A helical minibinder against very short patch repair endonuclease

The surface covered by the binder consisted mainly of the end of one target helix and the loop that follows it, where aromatic rings lie among lysines and arginines. The target was very short patch repair endonuclease from Bacteroidota, possibly a single domain of it, and the binder was a 64-residue chain of two helices joined by a loop. Every structure and binding outcome described here was computed, not measured.

Target sequence: MGNIKGVHTAPELLVRKYLFKYGFRFSLHRKNLPGTPDIVLSKYKAVIFVSGCFWHGHIGCIKSALPKTRVEFWETKIFRNKERDNLNMRKLEKLGWKVIVIFQCELKKKDLDQTMGSVIERIVSK

Starting binder: SRLRRIIRILRRRIRRLERWADRKLEEYENSGSSGEEDEERKRKIREYHRLRIRLSIARHRLAQ

In the starting model, the binder's first helix lay along target R16, K17, F20 and K21, its loop reached target R25, and its second helix crossed target Y22 and G23. Each mutant was built on the reference, the best design up to that point, and compared with it. Mutations always refer to the binder.

The first mutant was S34Y/G35N/H49R. In the binder loop, S34 grazed target F26 and the G35 backbone hydrogen-bonded to target R25; on the second helix, H49 packed on target Y22 and bonded to the target K21 backbone. Judged against the starting design, the mutant conferred improved predicted binding and became the reference. Y34 packed on target F20 and R25, N35 made no steady contact, and R49 both packed on target Y22 and bonded to its backbone. Binder E36 also gained a salt bridge to target R25. The added aromatic surface and the reach of arginine may both have helped.

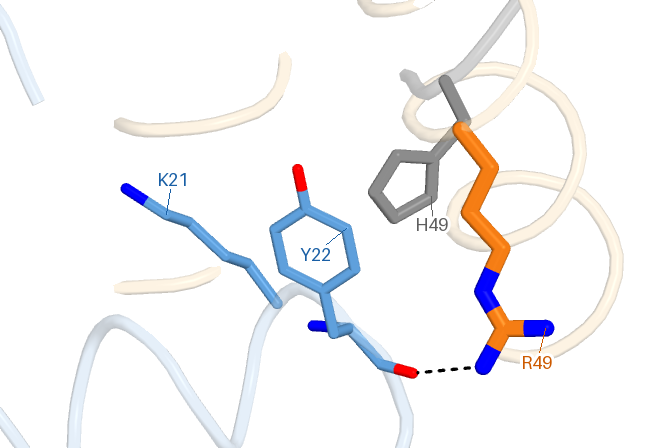
H49R beside target K21 and Y22, with the old side chain gray, the new one orange and target residues blue. The close-ups each come from a single predicted structure, whose polar contacts are dashed; some don't hold up in repeat predictions, and the text doesn't count them.

E29D/E36D/R52Y changed binder residues that formed salt bridges with target R16, R25 and D113, respectively. Binding-wise, this variant was predicted to be severely impaired, and it had no reliable pose. Aspartate keeps the charge of glutamate but has less reach, and tyrosine has no positive charge, so any of those bridges may have suffered.

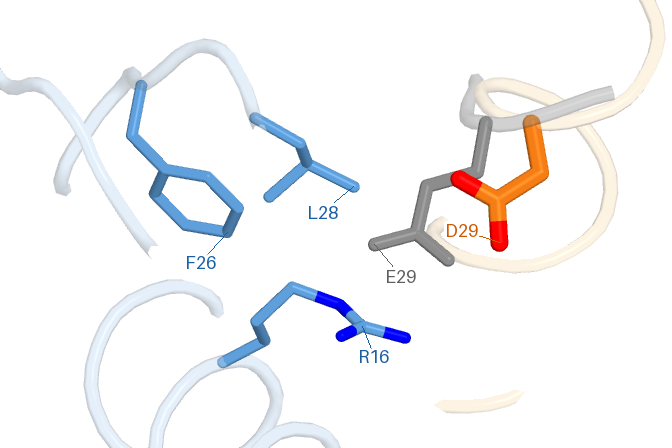
E29D, overlaid on the reference pose, with target R16, F26 and L28.

In E36Q/I45H, the loop glutamate had been paired with target R25, and the second-helix isoleucine had rested on target Y22 and G23. With these mutations, the modelled complex stayed about as strong as before, and the reference was kept. Q36 only brushed target R25, while H45 added packing on target K21 and a hydrogen bond to the target F20 backbone, a bond that binder R41 lost. Gains and losses may have cancelled.

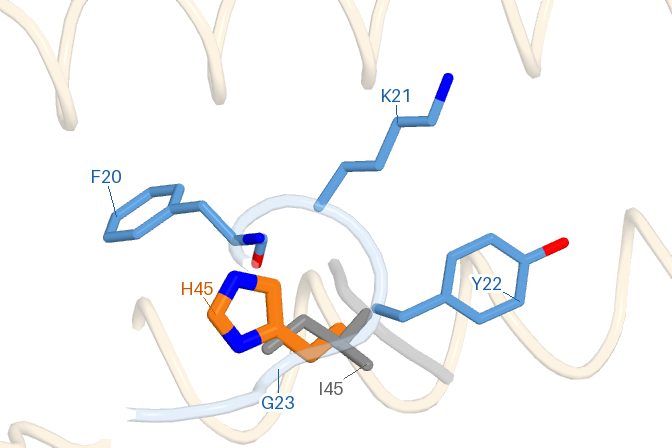
I45H with target F20, K21, Y22 and G23.

A21R/L25F altered the first helix, where binder A21 touched target K21 and binder L25 nestled among target R16, K17, F20 and F26. As a result, predicted affinity fell sharply, and the binder could not be placed with confidence. Phenylalanine may have crowded the site, or arginine may have been repelled by the nearby target lysines.

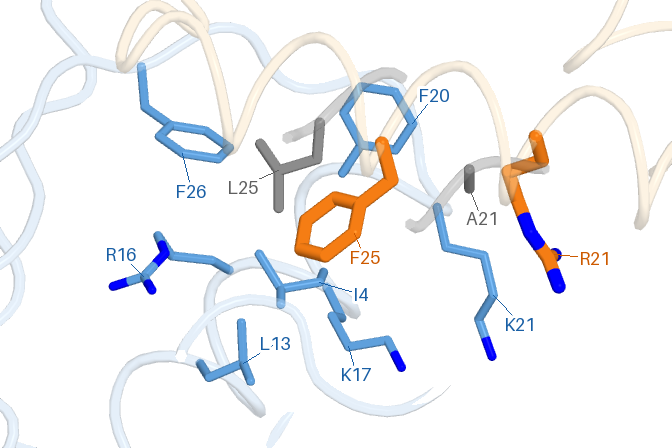
L25F and A21R with target R16, K17, F20, K21 and F26.

E36R/I45F again replaced the binder's salt-bridge partner for target R25 and the isoleucine over target Y22 and G23. Relative to the reference, it greatly weakened the predicted association. R36 had no steady contact, as one might expect of an arginine facing another. F45 still packed on target K21, Y22 and G23, so the charge reversal was a plausible cause, though the larger ring could not be excluded.

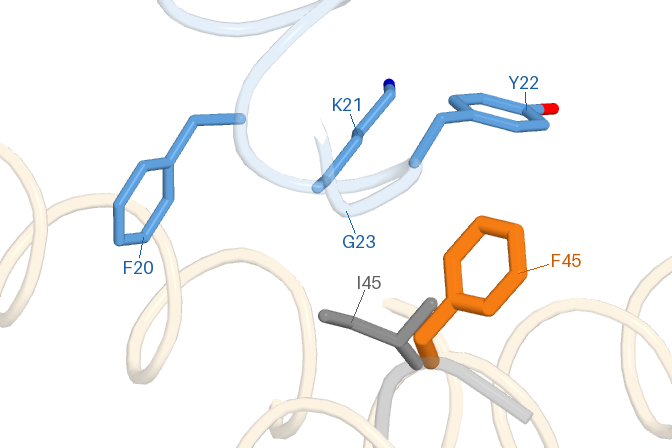
I45F with target F20, K21, Y22 and G23.

A21L/L25V/Y34E changed the first-helix pair lying against target R16, K17, F20, K21 and F26, plus the loop tyrosine on target F20 and R25. Judged against the reference, it conferred much poorer predicted binding, with no dependable pose. Leucine added bulk at a close approach, valine shortened a well-embedded side chain and glutamate removed a ring; any of these could have spoiled the fit.

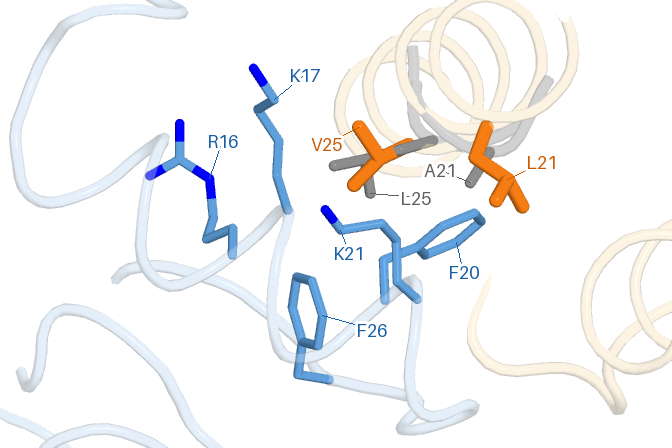
L25V and A21L with target R16, K17, F20, K21 and F26.

In R19E/R41N, binder R19 had no steady target contact, whereas R41, on the second helix, packed on target F20 and G23 and hydrogen-bonded to the backbones of target F20 and F24. The variant's computed binding was badly impaired. Neither new residue engaged the target, the pose shifted, and binder D22 lost its salt bridge to target K17. Asparagine was probably too short to stand in for arginine, although R19E was not tested alone.

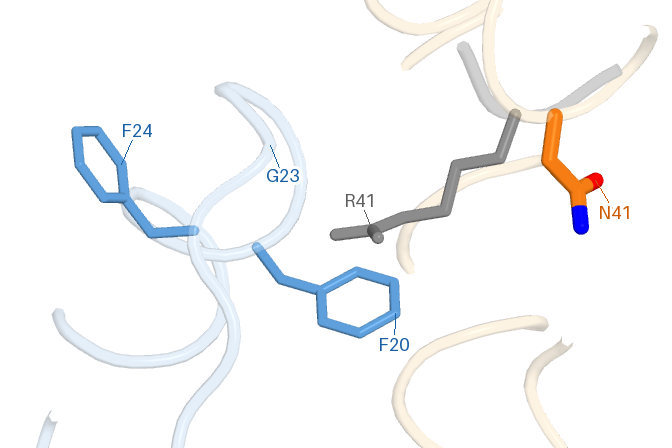
R41N with target F20, G23 and F24.

I9R/I45V combined a first-helix position that made no steady contact with the isoleucine on target Y22 and G23. Owing to this pair, the modelled complex strengthened, and the mutant became the reference. R9 stayed clear of the target, and V45 packed on the same residues as isoleucine had. The contacts did not explain the gain.

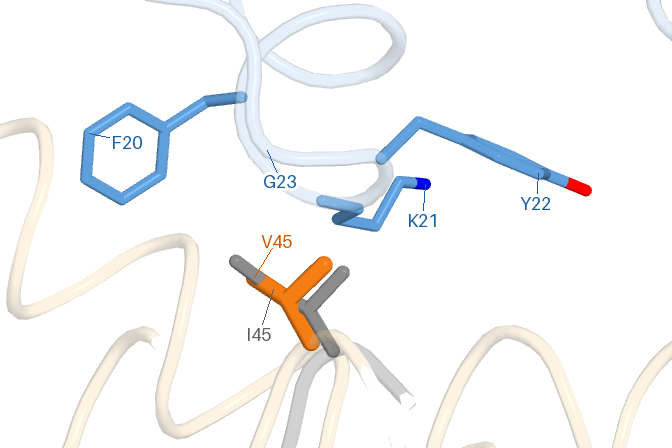
I45V with target F20, K21, Y22 and G23.

R41V/R49L replaced the binder arginines that bonded to the target backbone, R41 at F20 and F24, and R49 at Y22. As a result, predicted affinity decreased steeply, and no convincing pose emerged. Neither aliphatic side chain can donate a hydrogen bond, which likely left the target's carbonyls without partners.

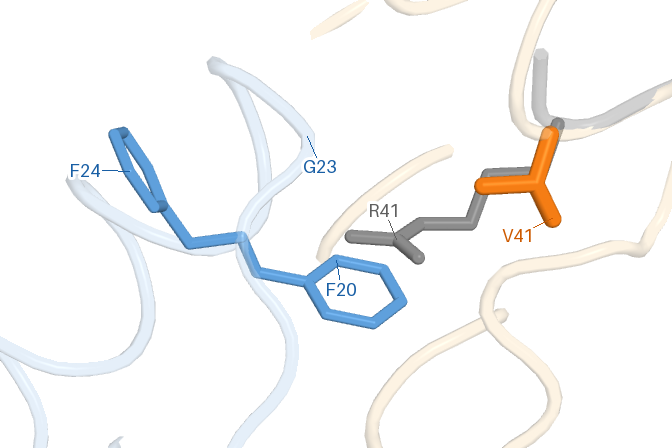
R41V, overlaid on the reference pose, with target F20, G23 and F24.

E18W/Y34H/R41G involved the first-helix glutamate bridging to target K21, the tyrosine now lying on target R25 and L28, and the arginine over target F20 and G23. Relative to the reference, the predicted association was far weaker and the binder's position uncertain. Losing a charge pair, shrinking a ring and deleting a side chain could each have contributed.

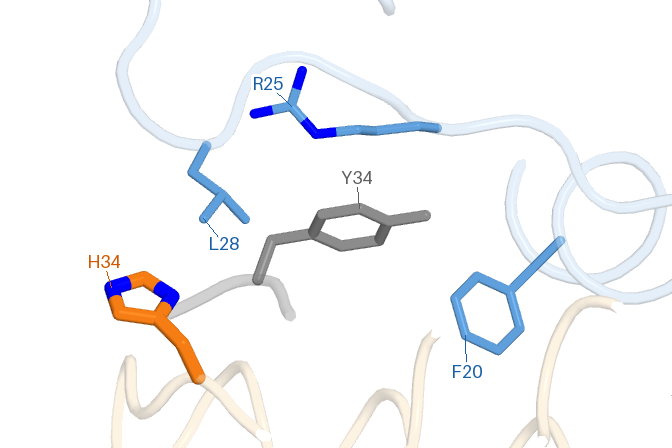
Y34H, overlaid on the reference pose, with target F20, R25 and L28.

R41Y/Y48F changed that same backbone-binding arginine and a second-helix tyrosine packed on target K21 and Y22. Judged against the reference, it conferred improved predicted binding and was carried forward as the new reference. Y41 kept the hydrogen bond to target F20, gave up the one to target F24 and extended its packing to target R25; F48 packed as tyrosine had. Binder Y34 also reached target F26, and binder G32 and R52 gained hydrogen bonds to target H29 and Y22, respectively. Tyrosine at 41 plausibly offered a donor and a broad face without putting positive charge beside target R25, though F48 may have shared the credit.

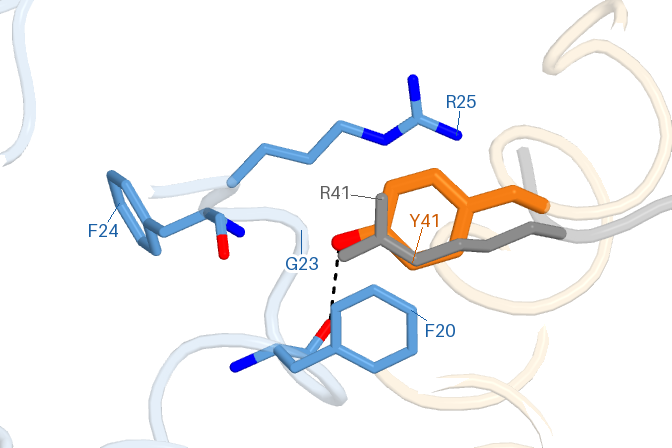
R41Y with target F20, G23, F24 and R25.

V45F/R49Q altered the valine on target Y22 and G23 and the arginine bonded to the target Y22 backbone. In binding terms, the variant was predicted to be heavily impaired, and it lacked a trustworthy pose. Glutamine may have fallen short of the backbone, and phenylalanine, now present in two poor mutants, may have been too large where histidine had been tolerated.

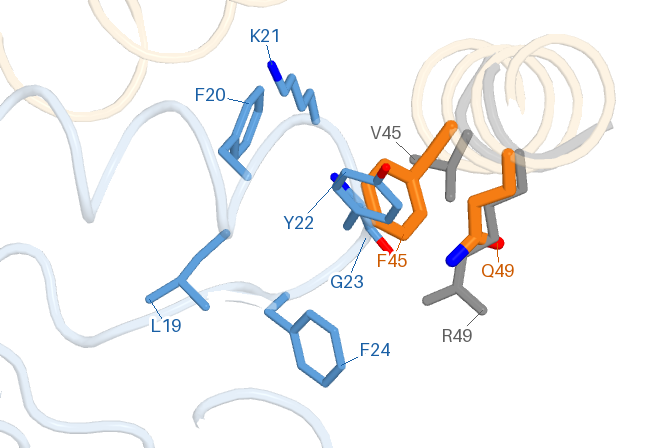
V45F and R49Q, overlaid on the reference pose, with target K21, Y22, G23 and F24.

E18W/Y34I/R49A replaced the binder's partners for target K21 and Y22, along with Y34, which by now packed on target R25, F26 and L28 and bonded to the target F26 backbone. Owing to these mutations, the modelled complex weakened drastically and had no well-defined arrangement. None of the new side chains could be expected to reproduce its predecessor's polar contact.

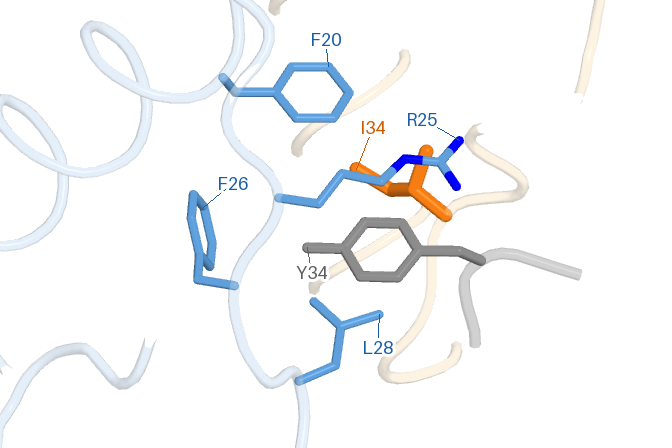
Y34I, overlaid on the reference pose, with target F20, R25, F26 and L28.

Y34H/Y41E/R49H changed the binder tyrosines on either side of target R25 and the arginine on target Y22. As a result, predicted affinity decreased, though less drastically than with the preceding mutant. H34 hydrogen-bonded to target R25 and E41 formed a salt bridge with it, while H49 kept the contacts with target Y22. However, the tyrosines' contacts with target F20, G23, F26 and L28 were gone, suggesting that new polar pairs did not repay the lost packing and backbone bonds.

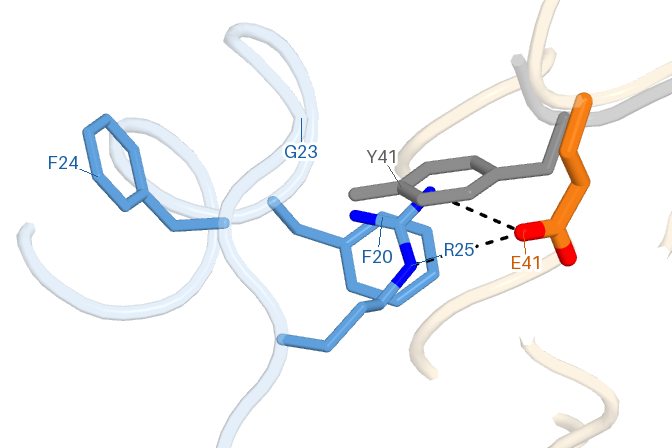
Y41E with target F20, G23, F24 and R25.

In E18K/D22E/R49G, the original binder residues touched target K21, K17 and Y22, respectively. Relative to the reference, the mutant greatly weakened the predicted association, leaving the pose unresolved. K18 would have faced a like charge and glycine offered no side chain to target Y22; the part played by the milder D22E was unknown.

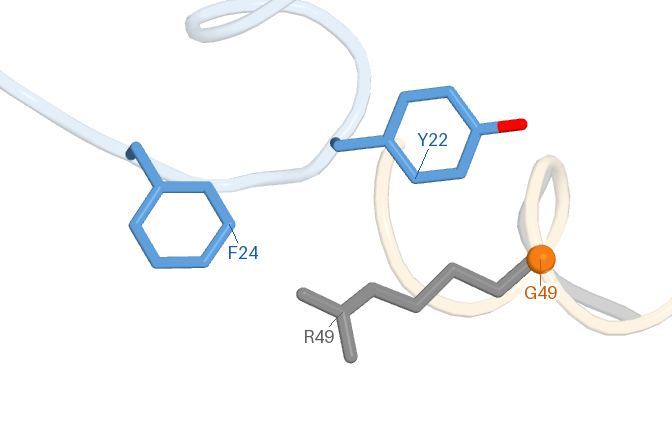
R49G, overlaid on the reference pose, with target Y22 and F24.

Y34T/Y41K/F48Y altered the binder rings lying on target R25, F26 and L28, on target F20, G23 and R25, and on target K21 and Y22, respectively. Judged against the reference, it conferred far poorer predicted binding, without a credible docking position. Tyrosine had served at 48 in earlier references, so the loss of the rings at 34 and 41 seemed the likelier cause.

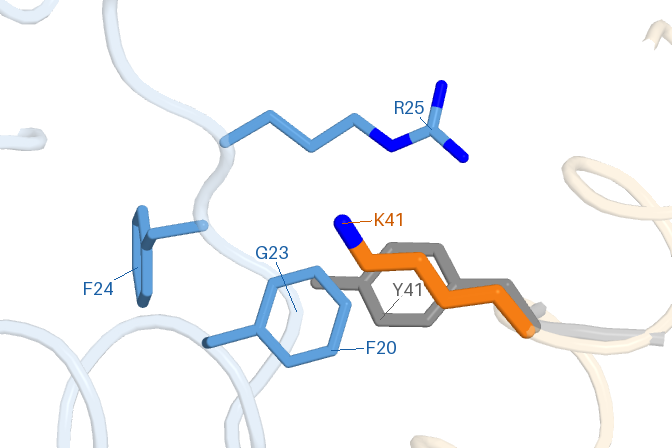
Y41K, overlaid on the reference pose, with target F20, G23, F24 and R25.

E18M/R49M replaced the glutamate paired with target K21 and the arginine bonded to target Y22. Binding-wise, the prediction was again severe impairment, with no settled pose. Methionine is long and flexible like both residues, which suggested that the polar tip mattered at one or both positions.

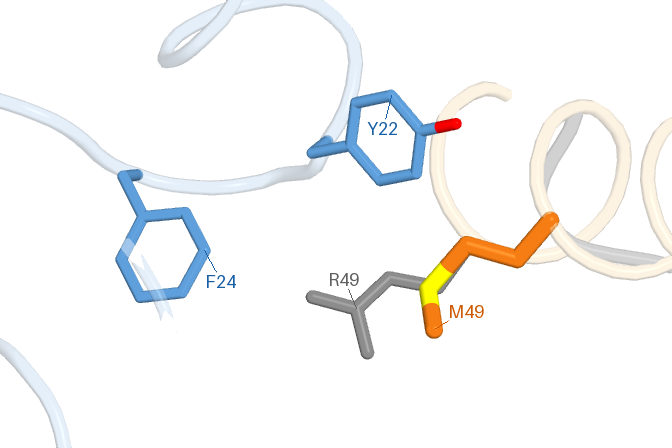
R49M, overlaid on the reference pose, with target Y22 and F24.

Y41R/F48Q exchanged the tyrosine on target F20, G23 and R25 and the phenylalanine on target K21 and Y22. Owing to this pair, the modelled complex weakened greatly. R41 recovered its earlier backbone bonds but sat close to the like-charged target R25, and Q48 scarcely reached its neighbours. Binder L25 and Y34 also lost, respectively, packing and a hydrogen bond with target F26. Since arginine had been workable at 41 before, losing the ring at 48 probably accounted for part of the drop.

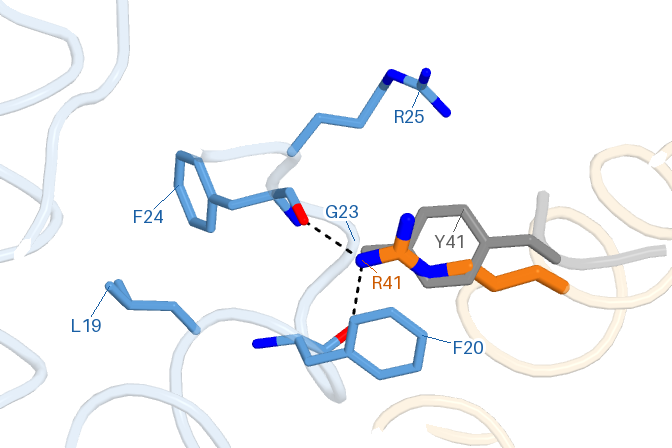
Y41R with target F20, G23, F24 and R25.

V45Q/F48M/R49L changed the second-helix residues clustered around target Y22, with V45 also touching target G23 and F48 touching target K21. As a result, predicted affinity dropped steeply, and the binder found no clear placement. Removing a compact side chain, a ring and a backbone donor together probably dismantled this patch.

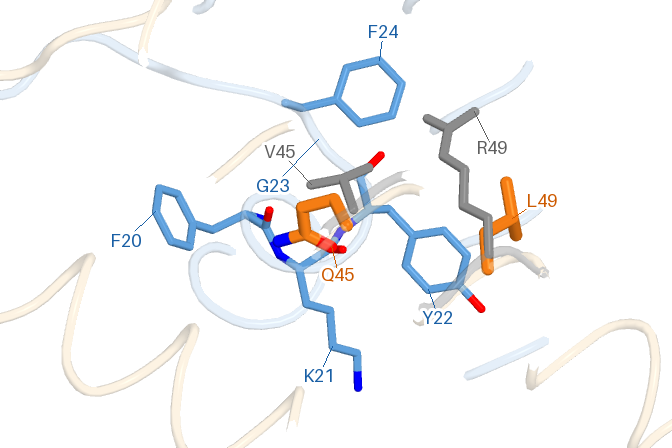
V45Q and R49L, overlaid on the reference pose, with target K21, Y22, G23 and F24.

The best design overall was the reference established by R41Y/Y48F, which carried I9R/S34Y/G35N/R41Y/I45V/Y48F/H49R. It was predicted to bind far better than the starting design, with a confidently modelled interface.

Final binder: SRLRRIIRRLRRRIRRLERWADRKLEEYENSGSYNEEDEEYKRKVREFRRLRIRLSIARHRLAQ

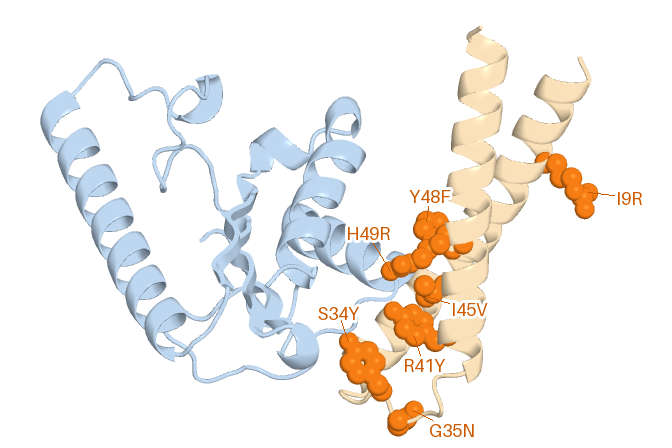
The whole final complex, with the target pale blue, the binder pale orange and side chains that differ from the start as orange spheres.

The predictions favored a binder that covers this target's exposed rings, donates hydrogen bonds to its backbone and meets its basic side chains with acids, although no mutation was tested alone. On the binder's first helix, that meant a small A21 and a medium-sized L25 against target F20, with E18 and E29 paired to target K21 and R16. In the loop, it meant Y34 across target R25, F26 and L28, with an acid nearby for target R25, finally D38. On the second helix, the models favored Y41 over target F20 and G23, a compact V45, an aromatic ring at 48, R49 bonded to the target Y22 backbone, and R52 paired with target D113. They argued against positive charge at binder 18, 21 or 36, phenylalanine at 45, short side chains at 41, side chains unable to hydrogen-bond at 49, and trading the rings at 34, 41 and 48 for polar groups.